# Edits to a minibinder against a bacterial SnoaL-like domain-containing protein

The target is a bacterial SnoaL-like domain-containing protein.

Target sequence: MSMENQKDITLQFNEAITNQDIDGLAVLMTDDHVFIDSANTEFRGKDKALQAWQGFFEAFPEYKNVFDQVEAKTDTVVILGHSICPSNKELDGPAIWTAKVEGDKLAEWRVYEDTSENRKKLGIAG

Starting binder sequence: SEEERRRRRRFLRLLFFLFFQFAEIAEDAFPDPEERRRAFRELIRGTRRILKEYNRMRENGEDGEFLEDEADRFIQKMMELMEELRNR

A model of the two together, with the target as the first chain:
């Protein structure tokens, strides 16, 4: 699997988030898709993830993730960016995400706090 | 500030935690699809109300000291909301 394909799948995933495209997310997820939050809590299962995203989109329709830097490494795409939500600015803030792609689908979507420790761990300058 | 960025990150994490938790229990707790949708809408409404209250407090400078227990307080309020939804 090429690094460019991994980046492309990850960018499509984020476009689906921005467009609140539940069907698009479903096409892009493996059946055993896992979401891992910044406290390392794992939420496993494609159907559970889709239901959670549906609720999030209904609660916060202006939410989007802005990718500032995207770099594919051997088996992981590393993203530096930030979230915005104009109607709920308490959700604005920097973030680091990682994505693991299997075939043409996203197997893992993971959030990290944007700290100097996590930047060093993930190979991000600065 | 880095502290303000961490607070905003905690809210986002807790929101996903809440919606994933609801997804985990929803079919068992609310077997009727219409009842499940109503419960979900109530969860969304309650979530927006609590966040709106937090935003008002921040904008007015009324609570500068809730940071250390913010995650625990938020989770407690959301768990109370979920319990209220189960009891109707």
């Amino acid at each position: 699997m090429s690094m460019e394909n991994q980046k492309d799948i990850t960018l499509q995933f984020n476009e689906a988030i921005t467009n609140q495209d539940i069907d698009g997310l479903a096409v892009l997820m493996t059946d055993d898709h896992v979401f891992i939050d910044s406290a390392n809590t794992e939420f496993r299962g494609k159907d559970k993830a889709l239901q959670a995203w549906q609720g999030f989109f209904e609660a916060f329709p202006e939410y989007k993730n802005v990718f500032d830097q995207v770099e594919a490494k051997t088996d992981t795409v590393v993203i530096l960016g930030h979230s915005i939500c104009p109607s709920n600015k308490e959700l604005d803030g920097p973030a680091i995400w990682t994505a693991k792609v299997e075939g043409d689908k996203l197997a893992e979507w993971r959030v990290y706090e944007d700290t100097s420790e996590n930047r060093k761990k993930l190979g991000i300058a600065g | 500030s880095e502290e303000e960025r961490r607070r905003r990150r905690r809210f986002l994490r807790l929101l996903f935690f809440l919606f994933f938790q609801f997804a985990e229990i929803a079919e068992d707790a609310f077997p009727d699809p219409e009842e499940r949708r109503r419960a979900f809408r109530e969860l969304i409404r309650g979530t927006r109300r609590i966040l709106k209250e937090y935003n008002r407090m921040r904008e007015n400078g009324e609570d500068g000291e809730f940071l250390e227990d913010e995650a625990d307080r938020f989770i407690q309020k959301m768990m109370e909301l979920m319990e209220e939804l189960r009891n109707r």

All structures and binding outcomes described here are computed predictions, and none is measured.

1. The starting binder, serving as the template, receives E4R/F11L/L15M/I44V. Binder E4 has no stable partner, while F11 touches target E90, L15 target F56, F60 and L91, and I44 target E58 and A59. Predicted affinity is essentially unchanged, and the template stays. R4 hydrogen-bonds to the backbone of target K89, M15 keeps only target F60, and L11 and V44 retain the old partners. Gains and losses may cancel.

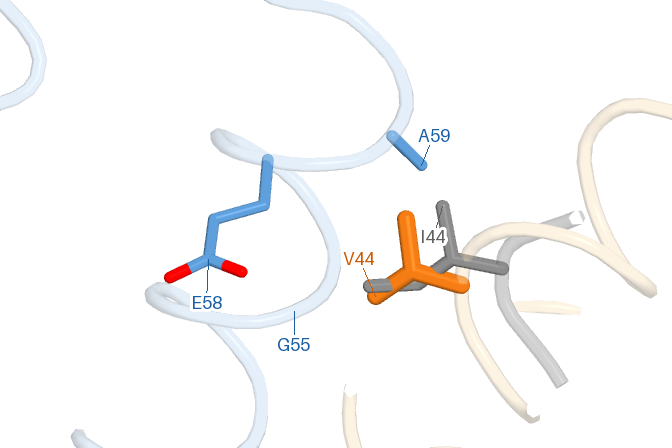
I44V beside target G55, E58 and A59, with the old side chain gray, the new one orange and target residues blue. In every panel, a dashed line is a polar contact in that particular model; only those that persist from model to model count as bonds in the text.

2. This round makes F16W/F19L/I44H/R48I. Binder F16 lies against target F35, W53 and F56, F19 against target A52, G55 and F56, and I44 against target E58 and A59; R48 hydrogen-bonds to the backbone of target A59. The calculation shows no preference, so the edits are dropped. W16 adds target A52, L19 keeps the same partners, H44 shifts to target G55, and I48 loses the hydrogen bond. Extra aromatic packing might offset that loss.

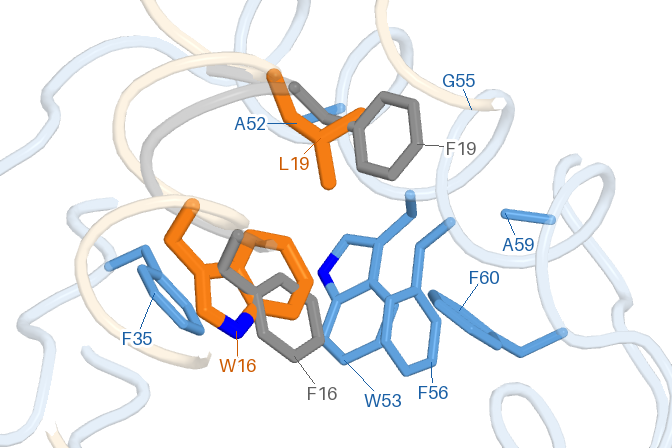
F16W/F19L with target F35, A52, W53, G55 and F56.

3. F11V replaces a helix 1 ring that rests on target E90. Predicted affinity increases, and this variant becomes the template. V11 only grazes target L91, so added contact does not explain the gain. A bulky ring may be poorly suited to the space beside the glutamate.

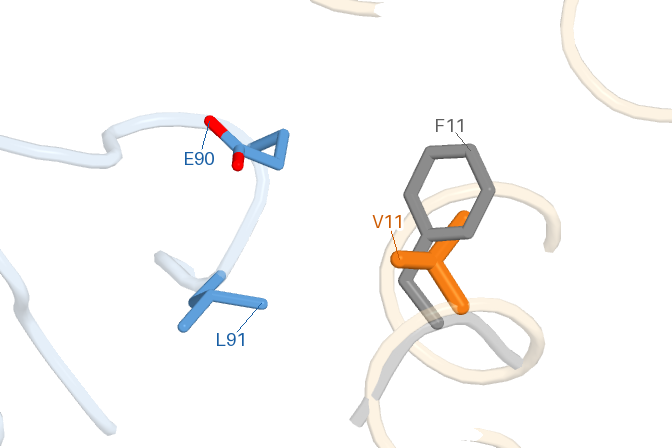
F11V near target E90 and L91.

4. F17M alters a helix 1 residue in contact with target F43. Predicted affinity holds steady, and the template keeps F17. Methionine reaches the same target ring, suggesting that a flexible hydrophobic chain can stand in for an aromatic one here.

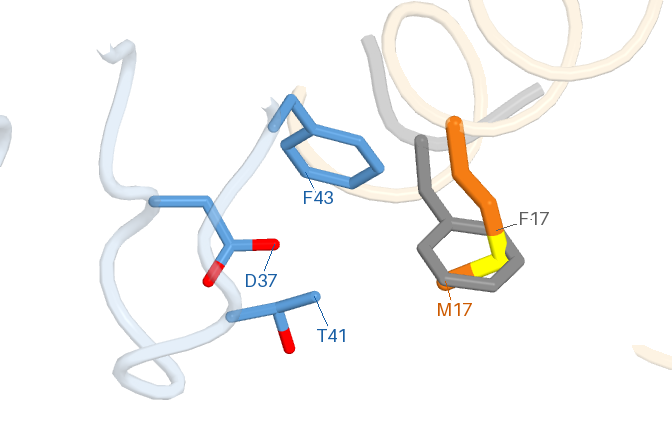
F17M with target D37, T41 and F43.

5. R8M removes a positive charge from helix 1, where the arginine lies against target E90. The edit is disfavored by the calculation and discarded. M8 still touches that glutamate, so the likely cost is the loss of charge and hydrogen-bond donors beside an acidic stretch of the target.

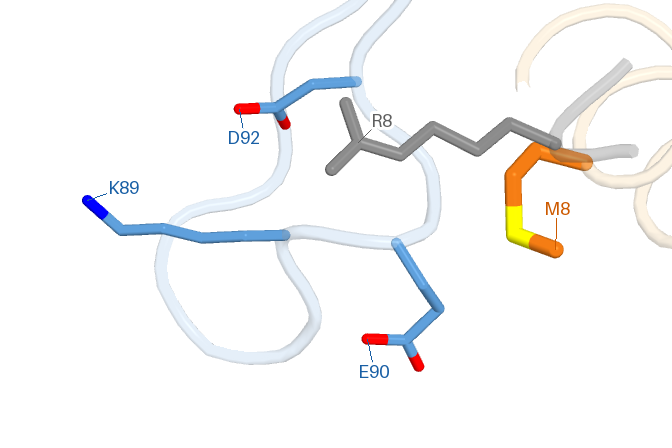
R8M beside target K89, E90 and D92.

6. R9N/F20E/F40N introduces polar side chains. Binder R9 brushes target P94, F20 sits among target F35, F43, A49 and A52, and F40 covers target Q54 and G55. Predicted affinity decreases, leaving the template in place. N9 meets target S38 and E113, N40 hydrogen-bonds to target E58, and E20 touches only target F43 and K48. Placing a carboxylate in a nonpolar patch is a plausible cost, although no edit is isolated.

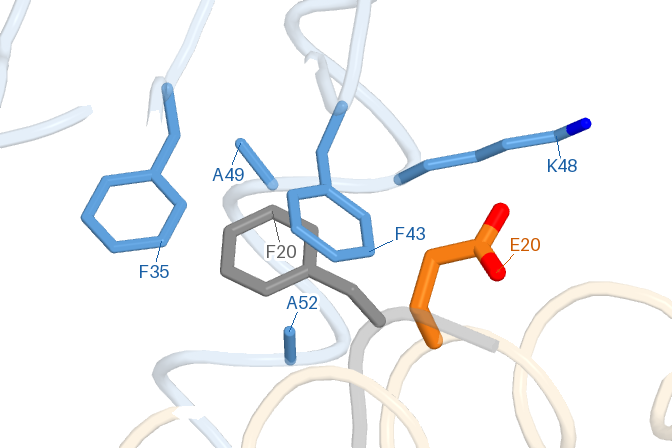
F20E among target F35, F43, K48, A49 and A52.

7. L51F enlarges a helix 2 residue that touches target F60, N88 and E90. The calculation favors the edit, which joins the template. F51 contacts target F60, E90 and L91, and binder L15 gains contact with target F56. The ring probably fills this partly hydrophobic site more completely than leucine does.

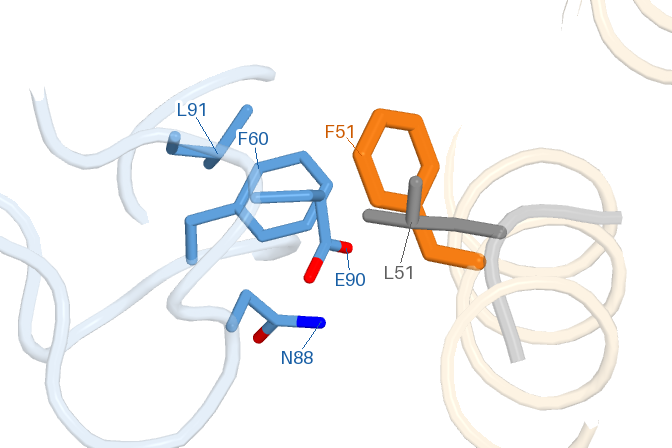
L51F with target F60, N88, E90 and L91.

8. The edits are L15M/F17E/F20Y/F51L. Binder L15 contacts target F56, F60 and L91, F17 target F43, F20 the patch around target F35, and F51 target F60, E90 and L91. Predicted affinity decreases sharply, and nothing is carried forward. M15 and L51 keep only target F60, Y20 trades target F35 for K48, and E17 brings its negative charge near target D37. Thinner packing and repulsion may both contribute.

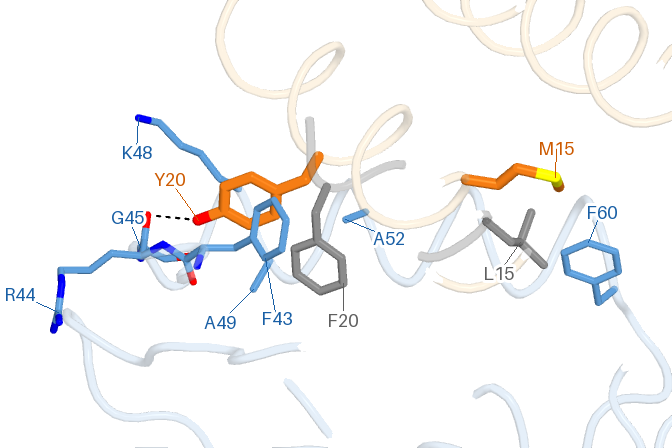
L15M/F20Y with target F43, K48, A49, A52 and F60.

9. F20Y alone adds a hydroxyl to the ring lodged among target F35, F43, A49 and A52. It is strongly disfavored by the calculation, and the template stands. Y20 hydrogen-bonds to the backbone of target R44 and touches target F43 and K48, but leaves target F35, A49 and A52. In this background, satisfying the hydroxyl appears to draw the ring out of its nonpolar seat.

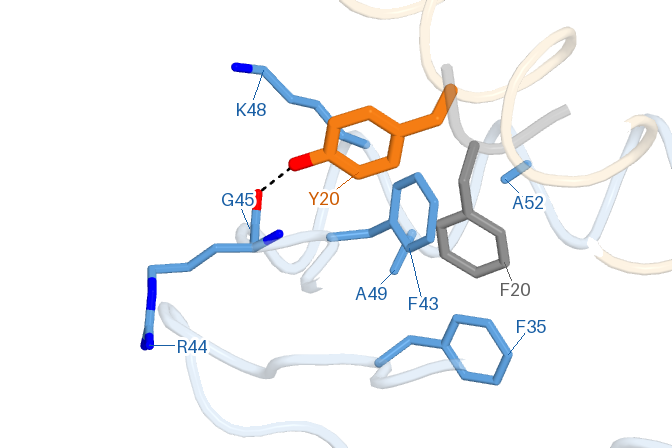
F20Y with target F35, F43, R44, K48, A49 and A52.

10. This round combines R13S/F20Y/F51L/R58V. Binder R13 rests on target D37 and A39, R58 skims target K89 and E90, and F20 and F51 sit as before. The result is a large decrease in predicted affinity, so the template is retained. S13 hydrogen-bonds to target S38, and Y20 to the backbone of target R44, again losing target F35. L51 and binder L15 both lose target L91, and binder R9 loses its salt bridge to target E113. Rounds 7 and 9 make F51L and F20Y likely contributors.

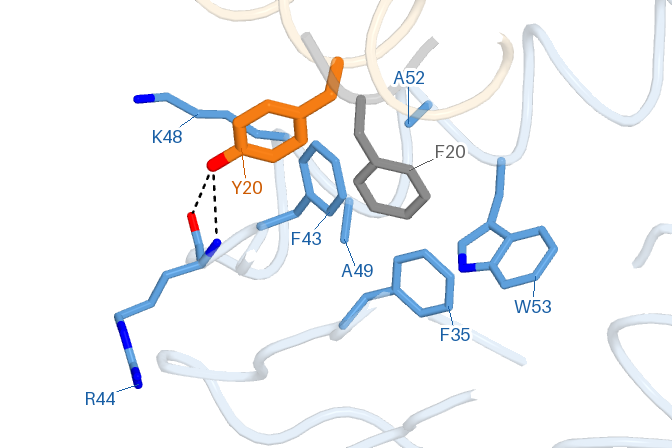
F20Y near target F35, F43, R44, K48 and A52.

11. I44V trims a methyl group from a helix 2 residue lying over target G55, E58 and A59. Predicted affinity decreases, and the template keeps isoleucine. V44 no longer reaches target G55. Glycine leaves room on the target helix that a longer side chain probably covers better.

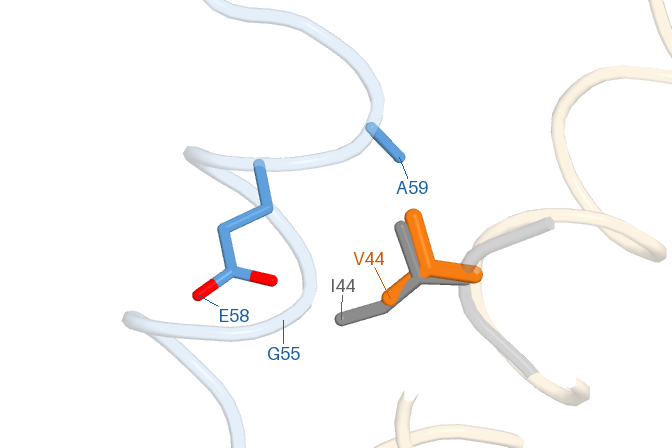
I44V opposite target G55, E58 and A59.

12. E4A changes a helix 1 residue with no persistent target contact. The calculation disfavors it, and it is set aside. A4 also has no stable partner, and binder R8 gains contact with target L91. The contacts do not explain the result.

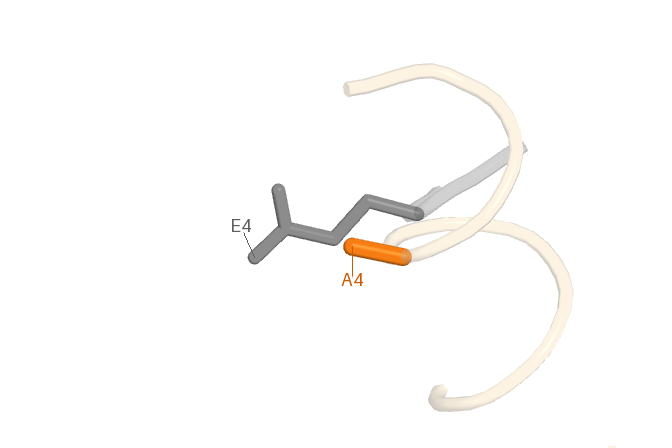
E4A, with no target residue close enough to draw.

13. The edits are R9F/R13D/F20Y/N55E. Binder R9 forms a salt bridge with target E113, R13 touches target D37 and A39, F20 occupies its nonpolar patch, and N55 lightly meets target S87, N88 and E90. Predicted affinity increases, and all four edits enter the template. F9 spreads over target S38, A95, V111, Y112 and E113. D13 hydrogen-bonds to target S38 and the backbone of S38 and A39, despite the like charge of target D37. E55 hydrogen-bonds to target N88 and the backbone of K89. Y20 still lacks target F35, but keeps A49 and A52 while bonding to the target's R44 backbone. The other edits may outweigh or accommodate the tyrosine; their shares cannot be separated.

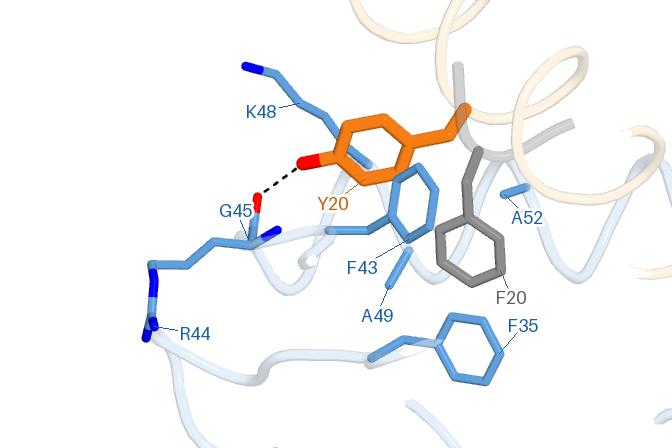
F20Y among target F35, F43, R44, K48, A49 and A52.

14. D13N/F51L/E55N neutralizes two carboxylates and removes a ring. Binder D13 bonds to target S38 and A39, F51 contacts target F60, N88, E90 and L91, and E55 bonds to target N88 and K89. The set is disfavored by the calculation and dropped. N13 keeps a bond to target S38 but loses the backbone bonds, L51 loses target L91, and N55 bonds to target E90 instead. The carboxylates may be better partners for backbone NH groups, though F51L could account for the decrease by itself.

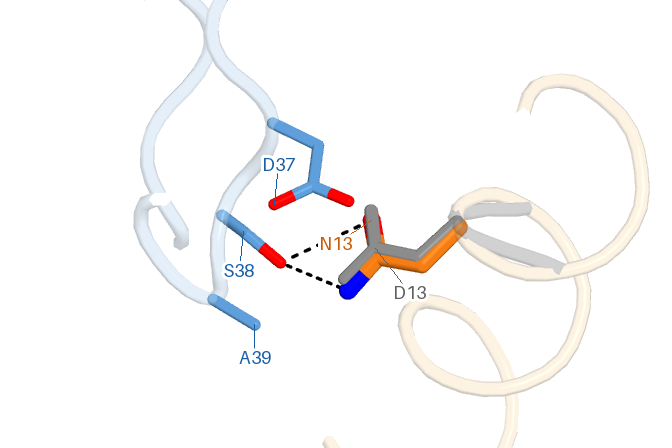
D13N beside target D37, S38 and A39.

15. I44V/R58V/A71L spans helices 2 and 3. Binder I44 covers target G55, E58 and A59, R58 forms a salt bridge with target E90, and A71 has no lasting target contact. The calculation favors the combination, making it the template. V44 again loses target G55, V58 touches target E90 without a salt bridge, and L71 stays off the interface. Binder E55 gains a bond to the backbone of target E90. Since I44V alone is disfavored in an earlier template, the benefit probably involves the other edits or the changed background.

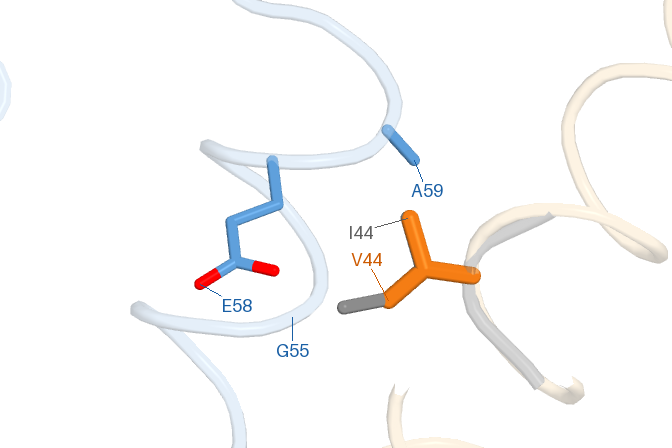
I44V with target G55, E58 and A59.

16. R8H replaces an arginine that now hydrogen-bonds to the target backbone at L91, D92, G93 and P94. Predicted affinity decreases, and the arginine stays. H8 lies against the same stretch but bonds to the backbone of target E90 and D92. Histidine is shorter and mostly neutral, so it likely serves this run of carbonyls less well, consistent with the result for methionine in round 5.

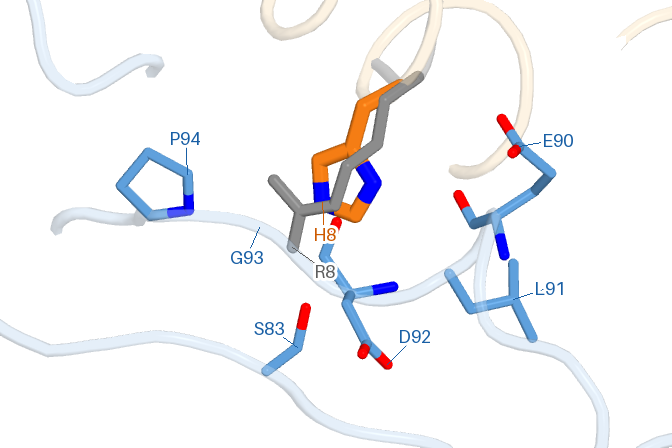
R8H with target E90, L91, D92, G93 and P94.

The best design is the template from round 15, whose predicted affinity is far above that of the start and whose interface is modelled with confidence. It carries R9F/F11V/R13D/F20Y/I44V/L51F/N55E/R58V/A71L.

Final binder sequence: SEEERRRRFRVLDLLFFLFYQFAEIAEDAFPDPEERRRAFRELVRGTRRIFKEYERMVENGEDGEFLEDELDRFIQKMMELMEELRNR

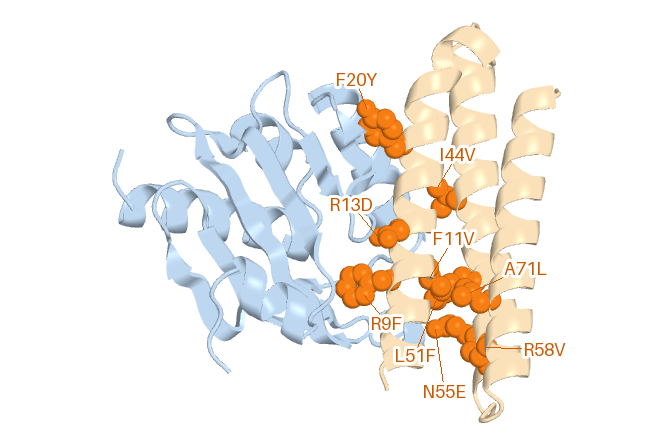
The whole final complex, with the target pale blue, the binder pale orange and side chains that differ from the start as orange spheres.

The predictions favor a hydrophobic face on helix 1, where binder L12, L15, F16, F17 and F19 cover target F35, F43, W53, F56 and F60. Methionine is tolerated at binder position 17, and valine is preferred to phenylalanine at 11. On helix 2, binder F40 and V44 lie along target Q54 to A59, and position 51 does better with phenylalanine than leucine against target F60 and L91.

Around this core, the calculation favors side chains that hydrogen-bond to the target backbone. Arginine at binder position 8 has the most direct support. Binder D13 and E55, together with F9 against target A95, V111 and Y112, are favored as part of a group.

The predictions argue against replacing binder R8 with methionine or histidine and, for unclear reasons, against E4A. Glutamate at binder position 17 or 20 appears only in disfavored combinations. F20Y and I44V are each disfavored alone and advance only alongside other edits, so their presence in the best design does not show that they help: taken singly, these positions favor phenylalanine and isoleucine.